Mutating a minibinder against a DUF5611 domain-containing protein

The target is a DUF5611 domain-containing protein, with this sequence: MARDYPVKKGIDISLEAIATKCREFSGDVKVSQKSVTLAIPGIKRLEISINGKNLAIETENDTDFKDFAQTIKIYNNLVESITGYSSKERKKKFGKI

The starting minibinder is: QAASAASEKQFEQQQQQAFQRMQKMMKEMERGLPVDQMEREYERFAKKNFKSDEMKELGELFFENFLEEVKKKRAAKKQQQ

This is the structural model for those sequences.
Amino acid sequence: MARDYPVKKGIDISLEAIATKCREFSGDVKVSQKSVTLAIPGIKRLEISINGKNLAIETENDTDFKDFAQTIKIYNNLVESITGYSSKERKKKFGKI
Amino acid sequence: QAASAASEKQFEQQQQQAFQRMQKMMKEMERGLPVDQMEREYERFAKKNFKSDEMKELGELFFENFLEEVKKKRAAKKQQQ
Repeated sequence: MARDYPVKKGIDISLEAIATKCREFSGDVKVSQKSVTLAIPGIKRLEISINGKNLAIETENDTDFKDFAQTIKIYNNLVESITGYSSKERKKKFGKI
Repeated sequence: QAASAASEKQFEQQQQQAFQRMQKMMKEMERGLPVDQMEREYERFAKKNFKSDEMKELGELFFENFLEEVKKKRAAKKQQQ
């Protein structure tokens, strides 16, 4: 199941630009023809693809990982980095997180 | 910024506790609730327990994955019949 994220105007959403930002969060970022894939604490697979003007993010969660504060912080920072919007900005501007 | 650091740790502990409660709730739901009832229980839980949009976002991510796993397990069990 994928979540669709709006992207702030002026943000480069090419797969290479996304991968460069993702490398700040993981040392093992994989780039394919259609997506960028990485892992972060709490999420075994985080896959990012381009969906028109938006980014689609699909995850496979790590049910054994218990440091939820770490996962929250890293996931929200990563999404803000690649989209230009925080969770608060998305709710305010688009009515959804 | 010692007061700010103490506030951040307390906030992180609240996040941790809220997600631990969510995990326990999801385990109890798996025992036989219909999917639509699970969704309603999650919505009520999240409104009460998740204090920030950041928590709500991750909570939705985790709950959606849990729900997919429950649907797969139930479908697989029916095929064994």

All structures and binding changes described here are computed predictions, not experimental observations.

Q: What does L58Y/E68R do to the starting design?

A: It is predicted to improve binding and becomes the working design. Both positions lie on the binder's third helix. Tyrosine keeps the leucine's contacts with target T71 and I72 but gives up Y75, while arginine hydrogen bonds to the backbone of target T59, where the glutamate reached M1. Binder Q23 and N65 also gain hydrogen bonds. Either mutation could be responsible.

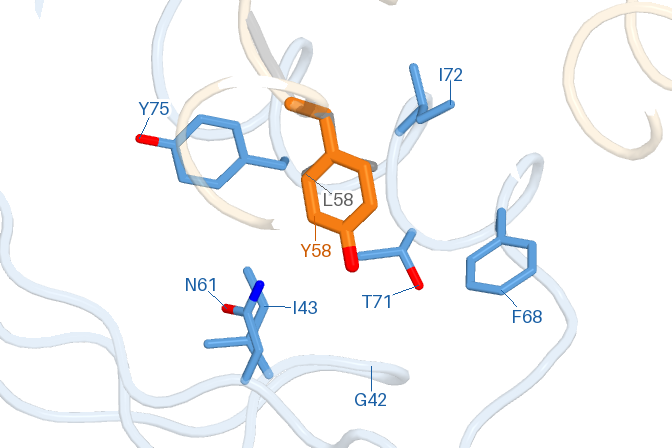
L58Y near target T71, I72 and Y75, with the old side chain in gray, the new one in orange and target residues in blue. Each close-up shows one of several predicted models, with close polar atoms joined by dashes; some don't hold up in repeat predictions, and the text doesn't count them.

Q: How does F19W/D53P compare with the working design?

A: It is a much poorer predicted binder and is dropped. On the first helix, tryptophan meets target F68 and I72 just as phenylalanine did. On the third, proline stays near target K91 but cannot form the aspartate's salt bridge to it. The lost charge may matter, though so may the rigid proline or the bulkier ring.

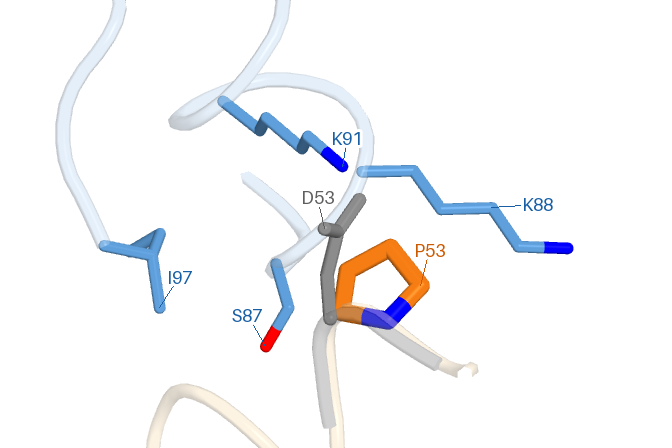
D53P beside target S87, K88, K91 and I97.

Q: What happens with Q23V/Y58Q?

A: Predicted binding is sharply reduced, so neither is kept. Valine, on the first helix, still touches target F68 but loses the hydrogen bond to K66. Glutamine at 58 leaves target T71 and lies against I72 and Y75. A flexible polar side chain is probably a poor substitute for a ring on this largely hydrophobic surface.

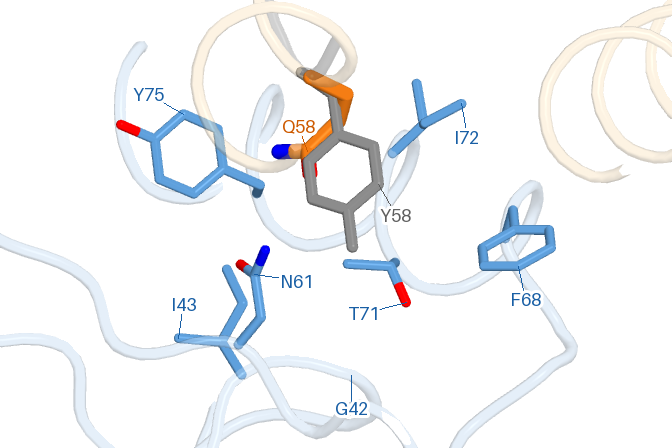
Y58Q among target F68, T71, I72 and Y75.

Q: What is the effect of N65D alone?

A: Predicted binding is essentially unchanged, and the working design keeps N65. This third-helix asparagine hydrogen bonds to target T59 and the backbone of N61. Aspartate gives up those bonds but remains against N61, which gains a bond from the backbone of binder L61. The polar contacts here appear to be exchangeable.

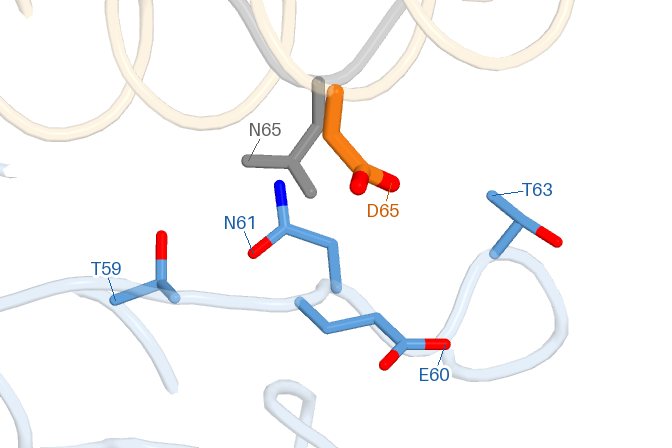
N65D next to target T59, E60 and N61.

Q: How does Y58N/F62H fare?

A: It comes out far behind in the prediction and is discarded. These third-helix rings cover adjoining ground, binder Y58 on target T71 and I72, and binder F62 on target F68. The mutant cannot be placed reliably on the target, so there are no new contacts to read. Losing so much hydrophobic surface at once is a plausible cause.

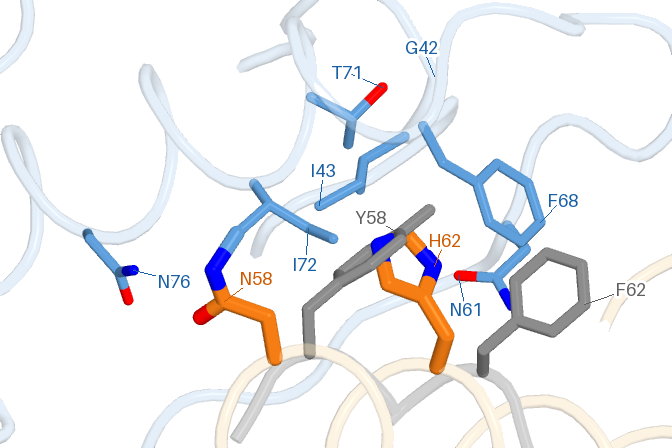
Y58N/F62H with target N61, F68, T71 and I72.

Q: What about Q20F/Y58W?

A: The pair is predicted to destabilize the complex greatly and is rejected. On the first helix, Q20 only grazes target F68, whereas phenylalanine rests on K66. Tryptophan leaves target T71 and spreads across I72, Y75, N76 and I97, and the whole binder shifts. The larger ring may not fit where tyrosine sits, although Q20F could contribute.

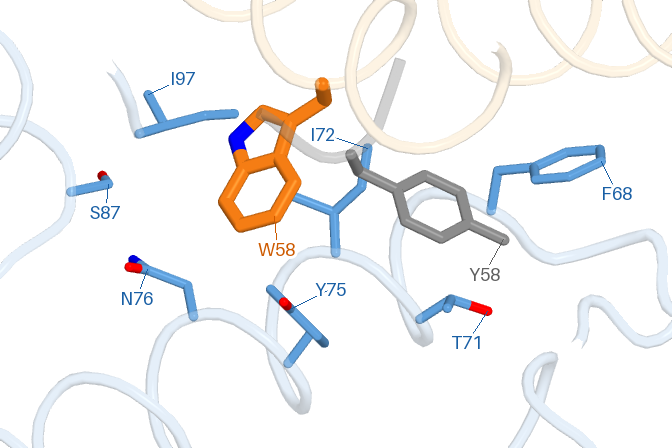
Y58W with target I72, Y75, N76 and I97.

Q: What does K56M do?

A: It makes no real difference to predicted binding, so K56 stays. This third-helix lysine sits close to target K91, another positive charge. Methionine removes that pairing and touches target I97, while binder D53 and E54 lose some packing. The gains and losses may simply cancel.

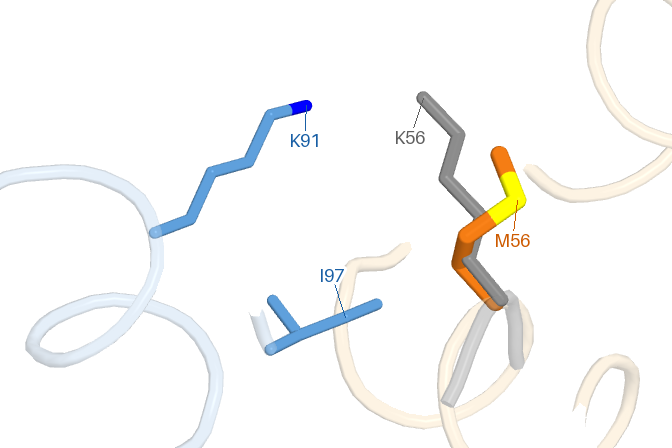
K56M near target K91 and I97.

Q: Where does Y58F/N65D land?

A: It comes out behind in the prediction and is not adopted. Phenylalanine contacts target T71 and I72 as tyrosine does, and aspartate keeps the bond to the backbone of target N61 but loses T59. Since N65D alone was neutral, suspicion falls on the missing tyrosine hydroxyl, though the contacts do not show what it contributes.

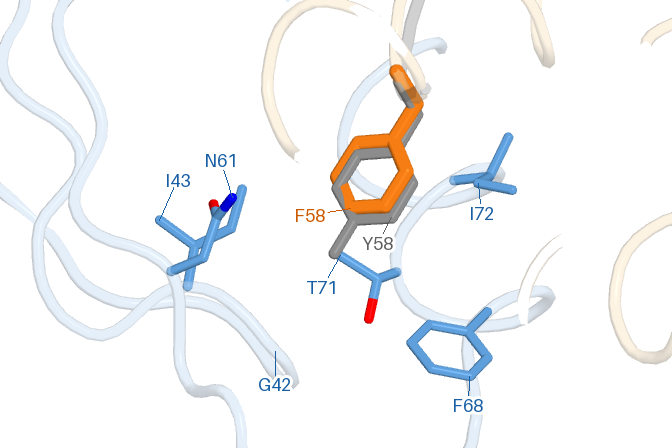
Y58F among target G42, I43, T71 and I72.

Q: What comes of Q16N?

A: It is predicted to stabilize the complex and joins the working design. On the first helix, glutamine hydrogen bonds to the backbone of target K66, F68 and A69. Asparagine, one carbon shorter, keeps the bonds to F68 and A69. Elsewhere, binder Y58 reaches target I43, and binder Q23 and E54 gain hydrogen bonds as E57 loses its bond to target S87. The shorter amide may let the helices settle more favorably.

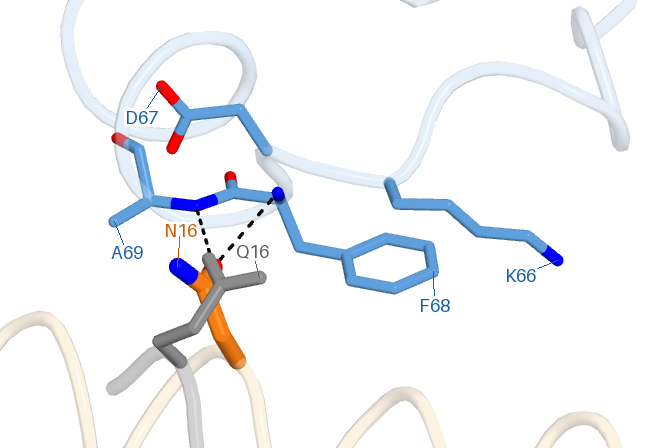
Q16N beside target K66, D67, F68 and A69.

Q: How does E64D affect the design?

A: The prediction is about level, and E64 is retained. In the working design, this third-helix glutamate only brushes target M1 and R3, and aspartate brushes M1 alone. With so little contact and the same charge, there is probably little to gain or lose.

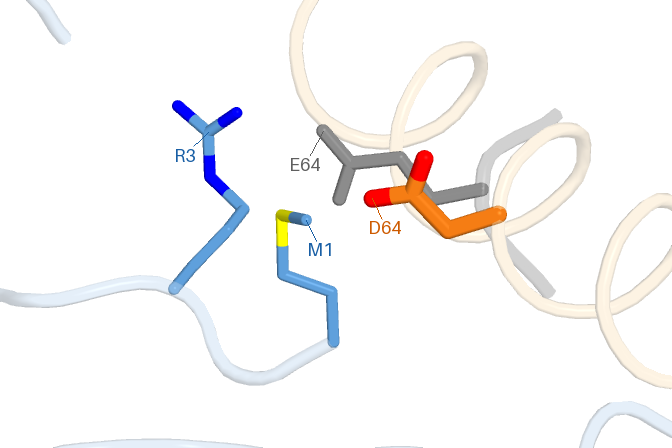
E64D near target M1 and R3.

Q: What is the result of E12L/N16V?

A: It is predicted to impair binding severely and is set aside. On the first helix, leucine keeps the glutamate's contact with target A69 but loses its salt bridge to K73. Valine's side chain cannot hydrogen bond to the backbone of target F68 and A69, and it hardly reaches them. Both mutations remove polar interactions with little in return, which likely explains the drop.

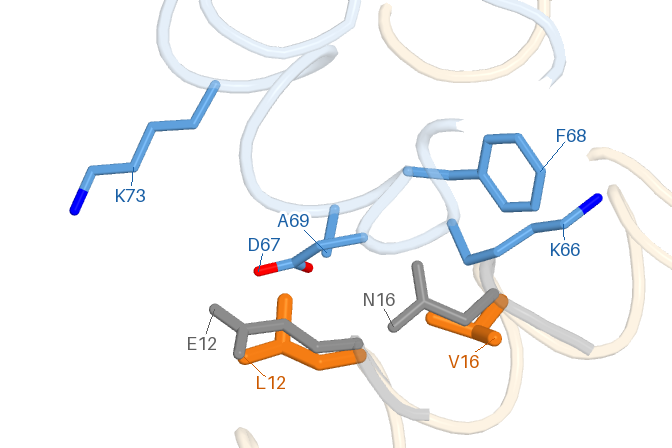
E12L/N16V with target F68, A69 and K73.

Q: How does Q23V/L61A turn out?

A: It is a better predicted binder and becomes the working design. Valine keeps contact with target F68 while giving up hydrogen bonds to T63 and K66. On the third helix, leucine lay against target R3, T59 and Y75, which alanine scarcely reaches. These losses do not explain a gain. Smaller side chains may let other parts seat better, as binder Q15 now meets target I72 and binder D53 meets target S87 and K88. Valine's acceptance here also suggests that Y58Q was the main problem in Q23V/Y58Q.

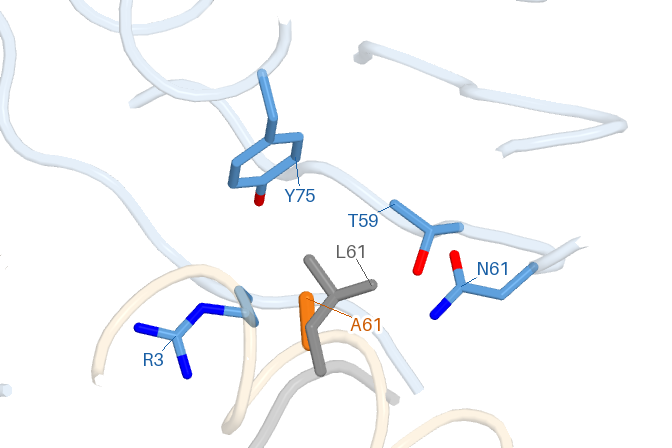
L61A among target R3, T59, N61 and Y75.

Q: What follows from D53S/E64P?

A: Predicted binding is greatly reduced, and the working design stands. Serine hydrogen bonds to target S87 but forfeits the salt bridge to K91. Proline removes the salt bridge that binder E64 now makes with target R3, and it lacks the backbone NH that a helix relies on. Either lost charge or a distorted third helix could be at fault.

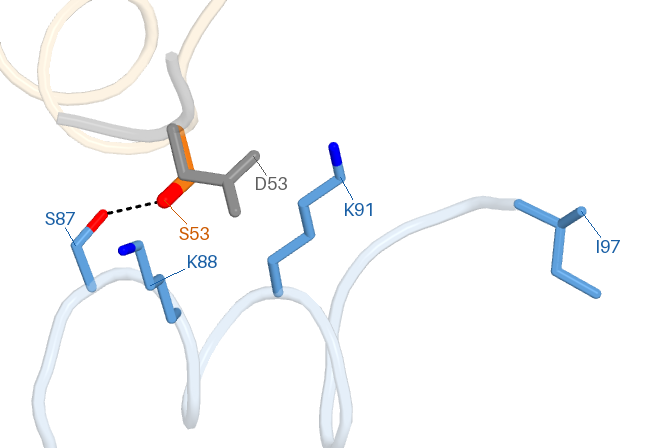
D53S beside target S87, K88 and K91.

Q: And Q15E/N16G?

A: This design is a poorer predicted binder and is left behind. Binder Q15 rests on target A69 and I72, whereas glutamate finds no lasting contact. Glycine has no side chain to bond with the backbone of target F68 and A69, and it may also loosen the first helix. Both mutations plausibly carry a cost.

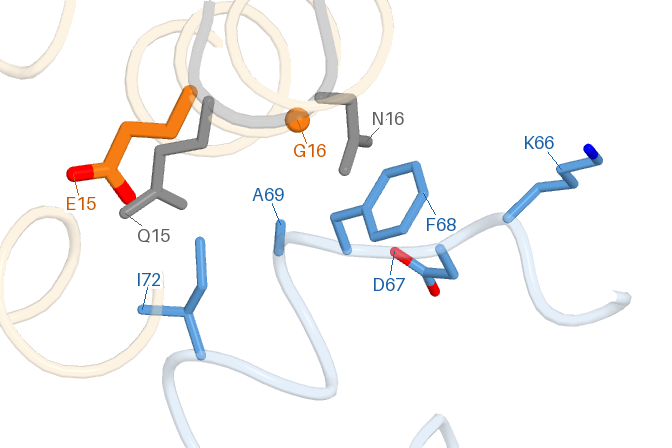
Q15E/N16G with target F68, A69 and I72.

Q: What does M55F/E64D change?

A: It is predicted to destabilize the complex, so neither mutation carries forward. On the third helix, methionine only skims target I72. Phenylalanine sits on target A69 and I72, but binder Q15 loses those same contacts. Aspartate preserves the salt bridge to target R3 and was neutral in an earlier design, so crowding by the new ring is the likelier cause.

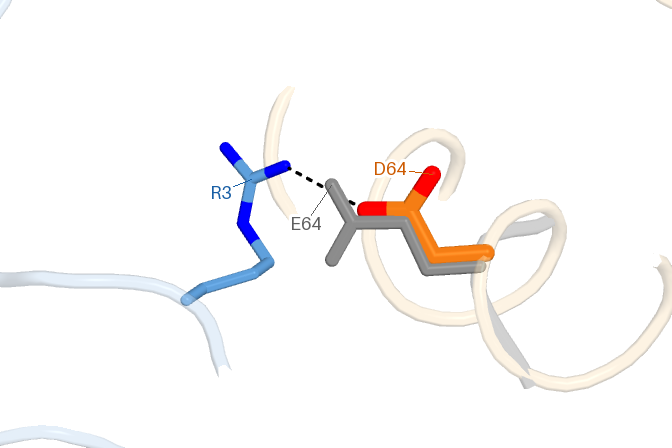
E64D next to target R3.

Q: How does the combination E64D/N65D behave?

A: Predicted binding stays about the same, and the pair is not taken up. Binder D64 loses the glutamate's salt bridge to target R3. Binder D65 trades a hydrogen bond with the backbone of target T59 for further bonding to N61, and binder E54 gains a salt bridge to target K88. As with the single mutations, these positions seem tolerant of conservative changes.

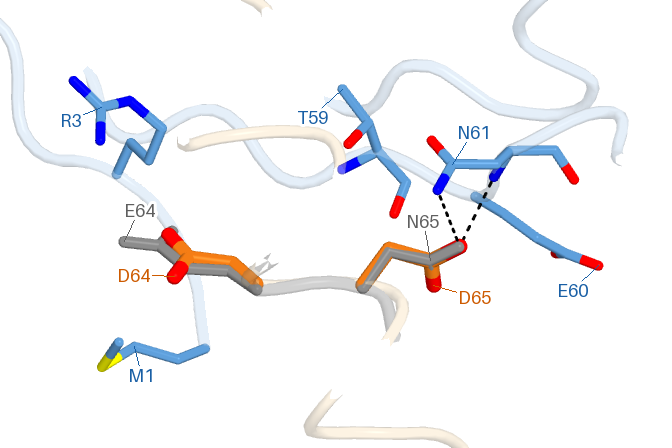
E64D/N65D with target R3, T59, E60 and N61.

Q: What does the prediction make of F62N/R68F?

A: It comes out roughly even, leaving the working design as it is. Asparagine replaces the ring's packing against target N61 and F68 with hydrogen bonds to N61. Phenylalanine at binder position 68 loses the arginine's salt bridge to target E58 and its bonds to the backbone of M1 and T59. Either the new bonds compensate, or the old contacts matter less than they appear to.

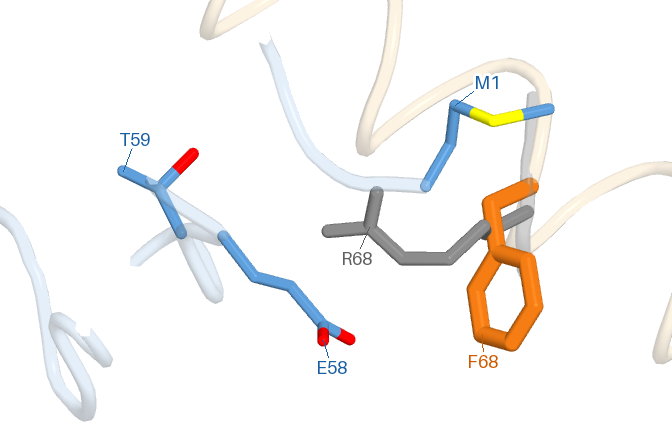
R68F near target M1, E58 and T59.

Q: What happens with D53Q/E54F?

A: The pair is predicted to impair binding strongly and is not kept. In the working design, binder D53 forms a salt bridge with target K91, and its third-helix neighbor E54 contacts target N76 and S87. The mutant docks differently, with glutamine at target R3 and I97 and phenylalanine against R3, I43 and Y75. Removing the acids may release this end of the helix, while the new ring may favor another site.

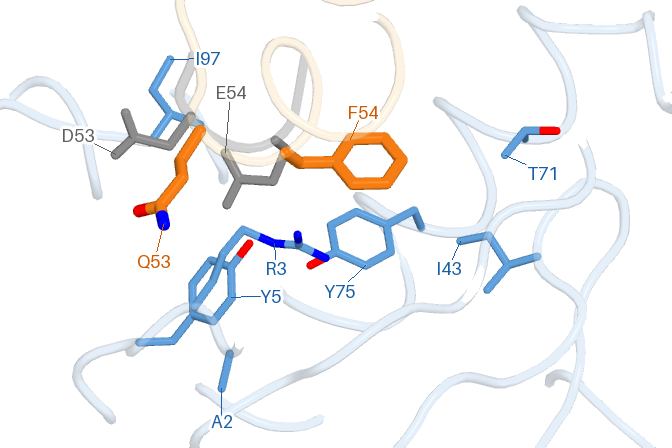
D53Q/E54F, with the old binder laid onto the new pose, near target R3, I43, Y75 and I97.

The best design overall carries Q16N/Q23V/L58Y/L61A/E68R and is a far better predicted binder than the start, with a confidently modelled interface. Its sequence is: QAASAASEKQFEQQQNQAFQRMVKMMKEMERGLPVDQMEREYERFAKKNFKSDEMKEYGEAFFENFLREVKKKRAAKKQQQ

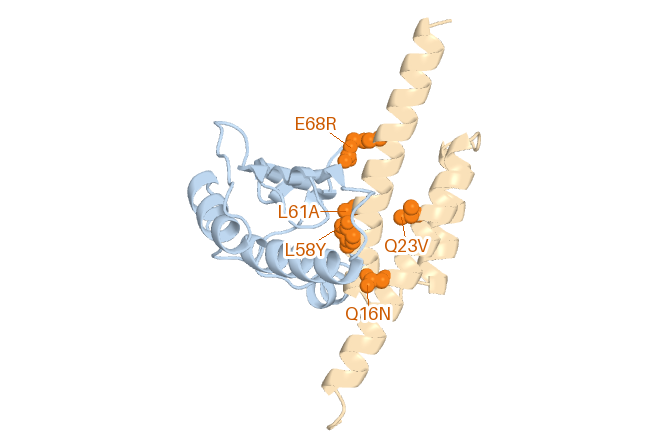
The whole final complex, with the target in pale blue, the binder in pale orange and side chains that differ from the start as orange spheres.

Against this target, the predictions favor a binder whose first and third helices cover the patch around target F68, T71, I72 and Y75. Tyrosine is the preferred residue at binder position 58, where designs with phenylalanine, tryptophan, glutamine or asparagine all fall behind, though each carries a second mutation. Binder Q15, F19, V23 and F62 complete the cover, and a small alanine at 61 does well alongside V23.

Around that patch, the predictions favor specific polar side chains. Binder position 16 is best served by a short amide that bonds to the backbone of target F68 and A69, and Q16N is the only gain traced to a single mutation. Aspartate at 53, facing target K91, appears worth keeping, since every pair that replaces it falls far behind. Binder E57 and E60 form salt bridges with target R90 and R3, but their importance is untested.

Binder positions 56, 64 and 65 allow some variation, as do 62 and 68 when changed together. The results argue against proline or glycine in the contacting helices, against trading the polar residues at 12 and 16 for hydrophobic ones, and against adding aromatic bulk at 19, 20, 54 or 55, although all of these warnings rest on paired mutations.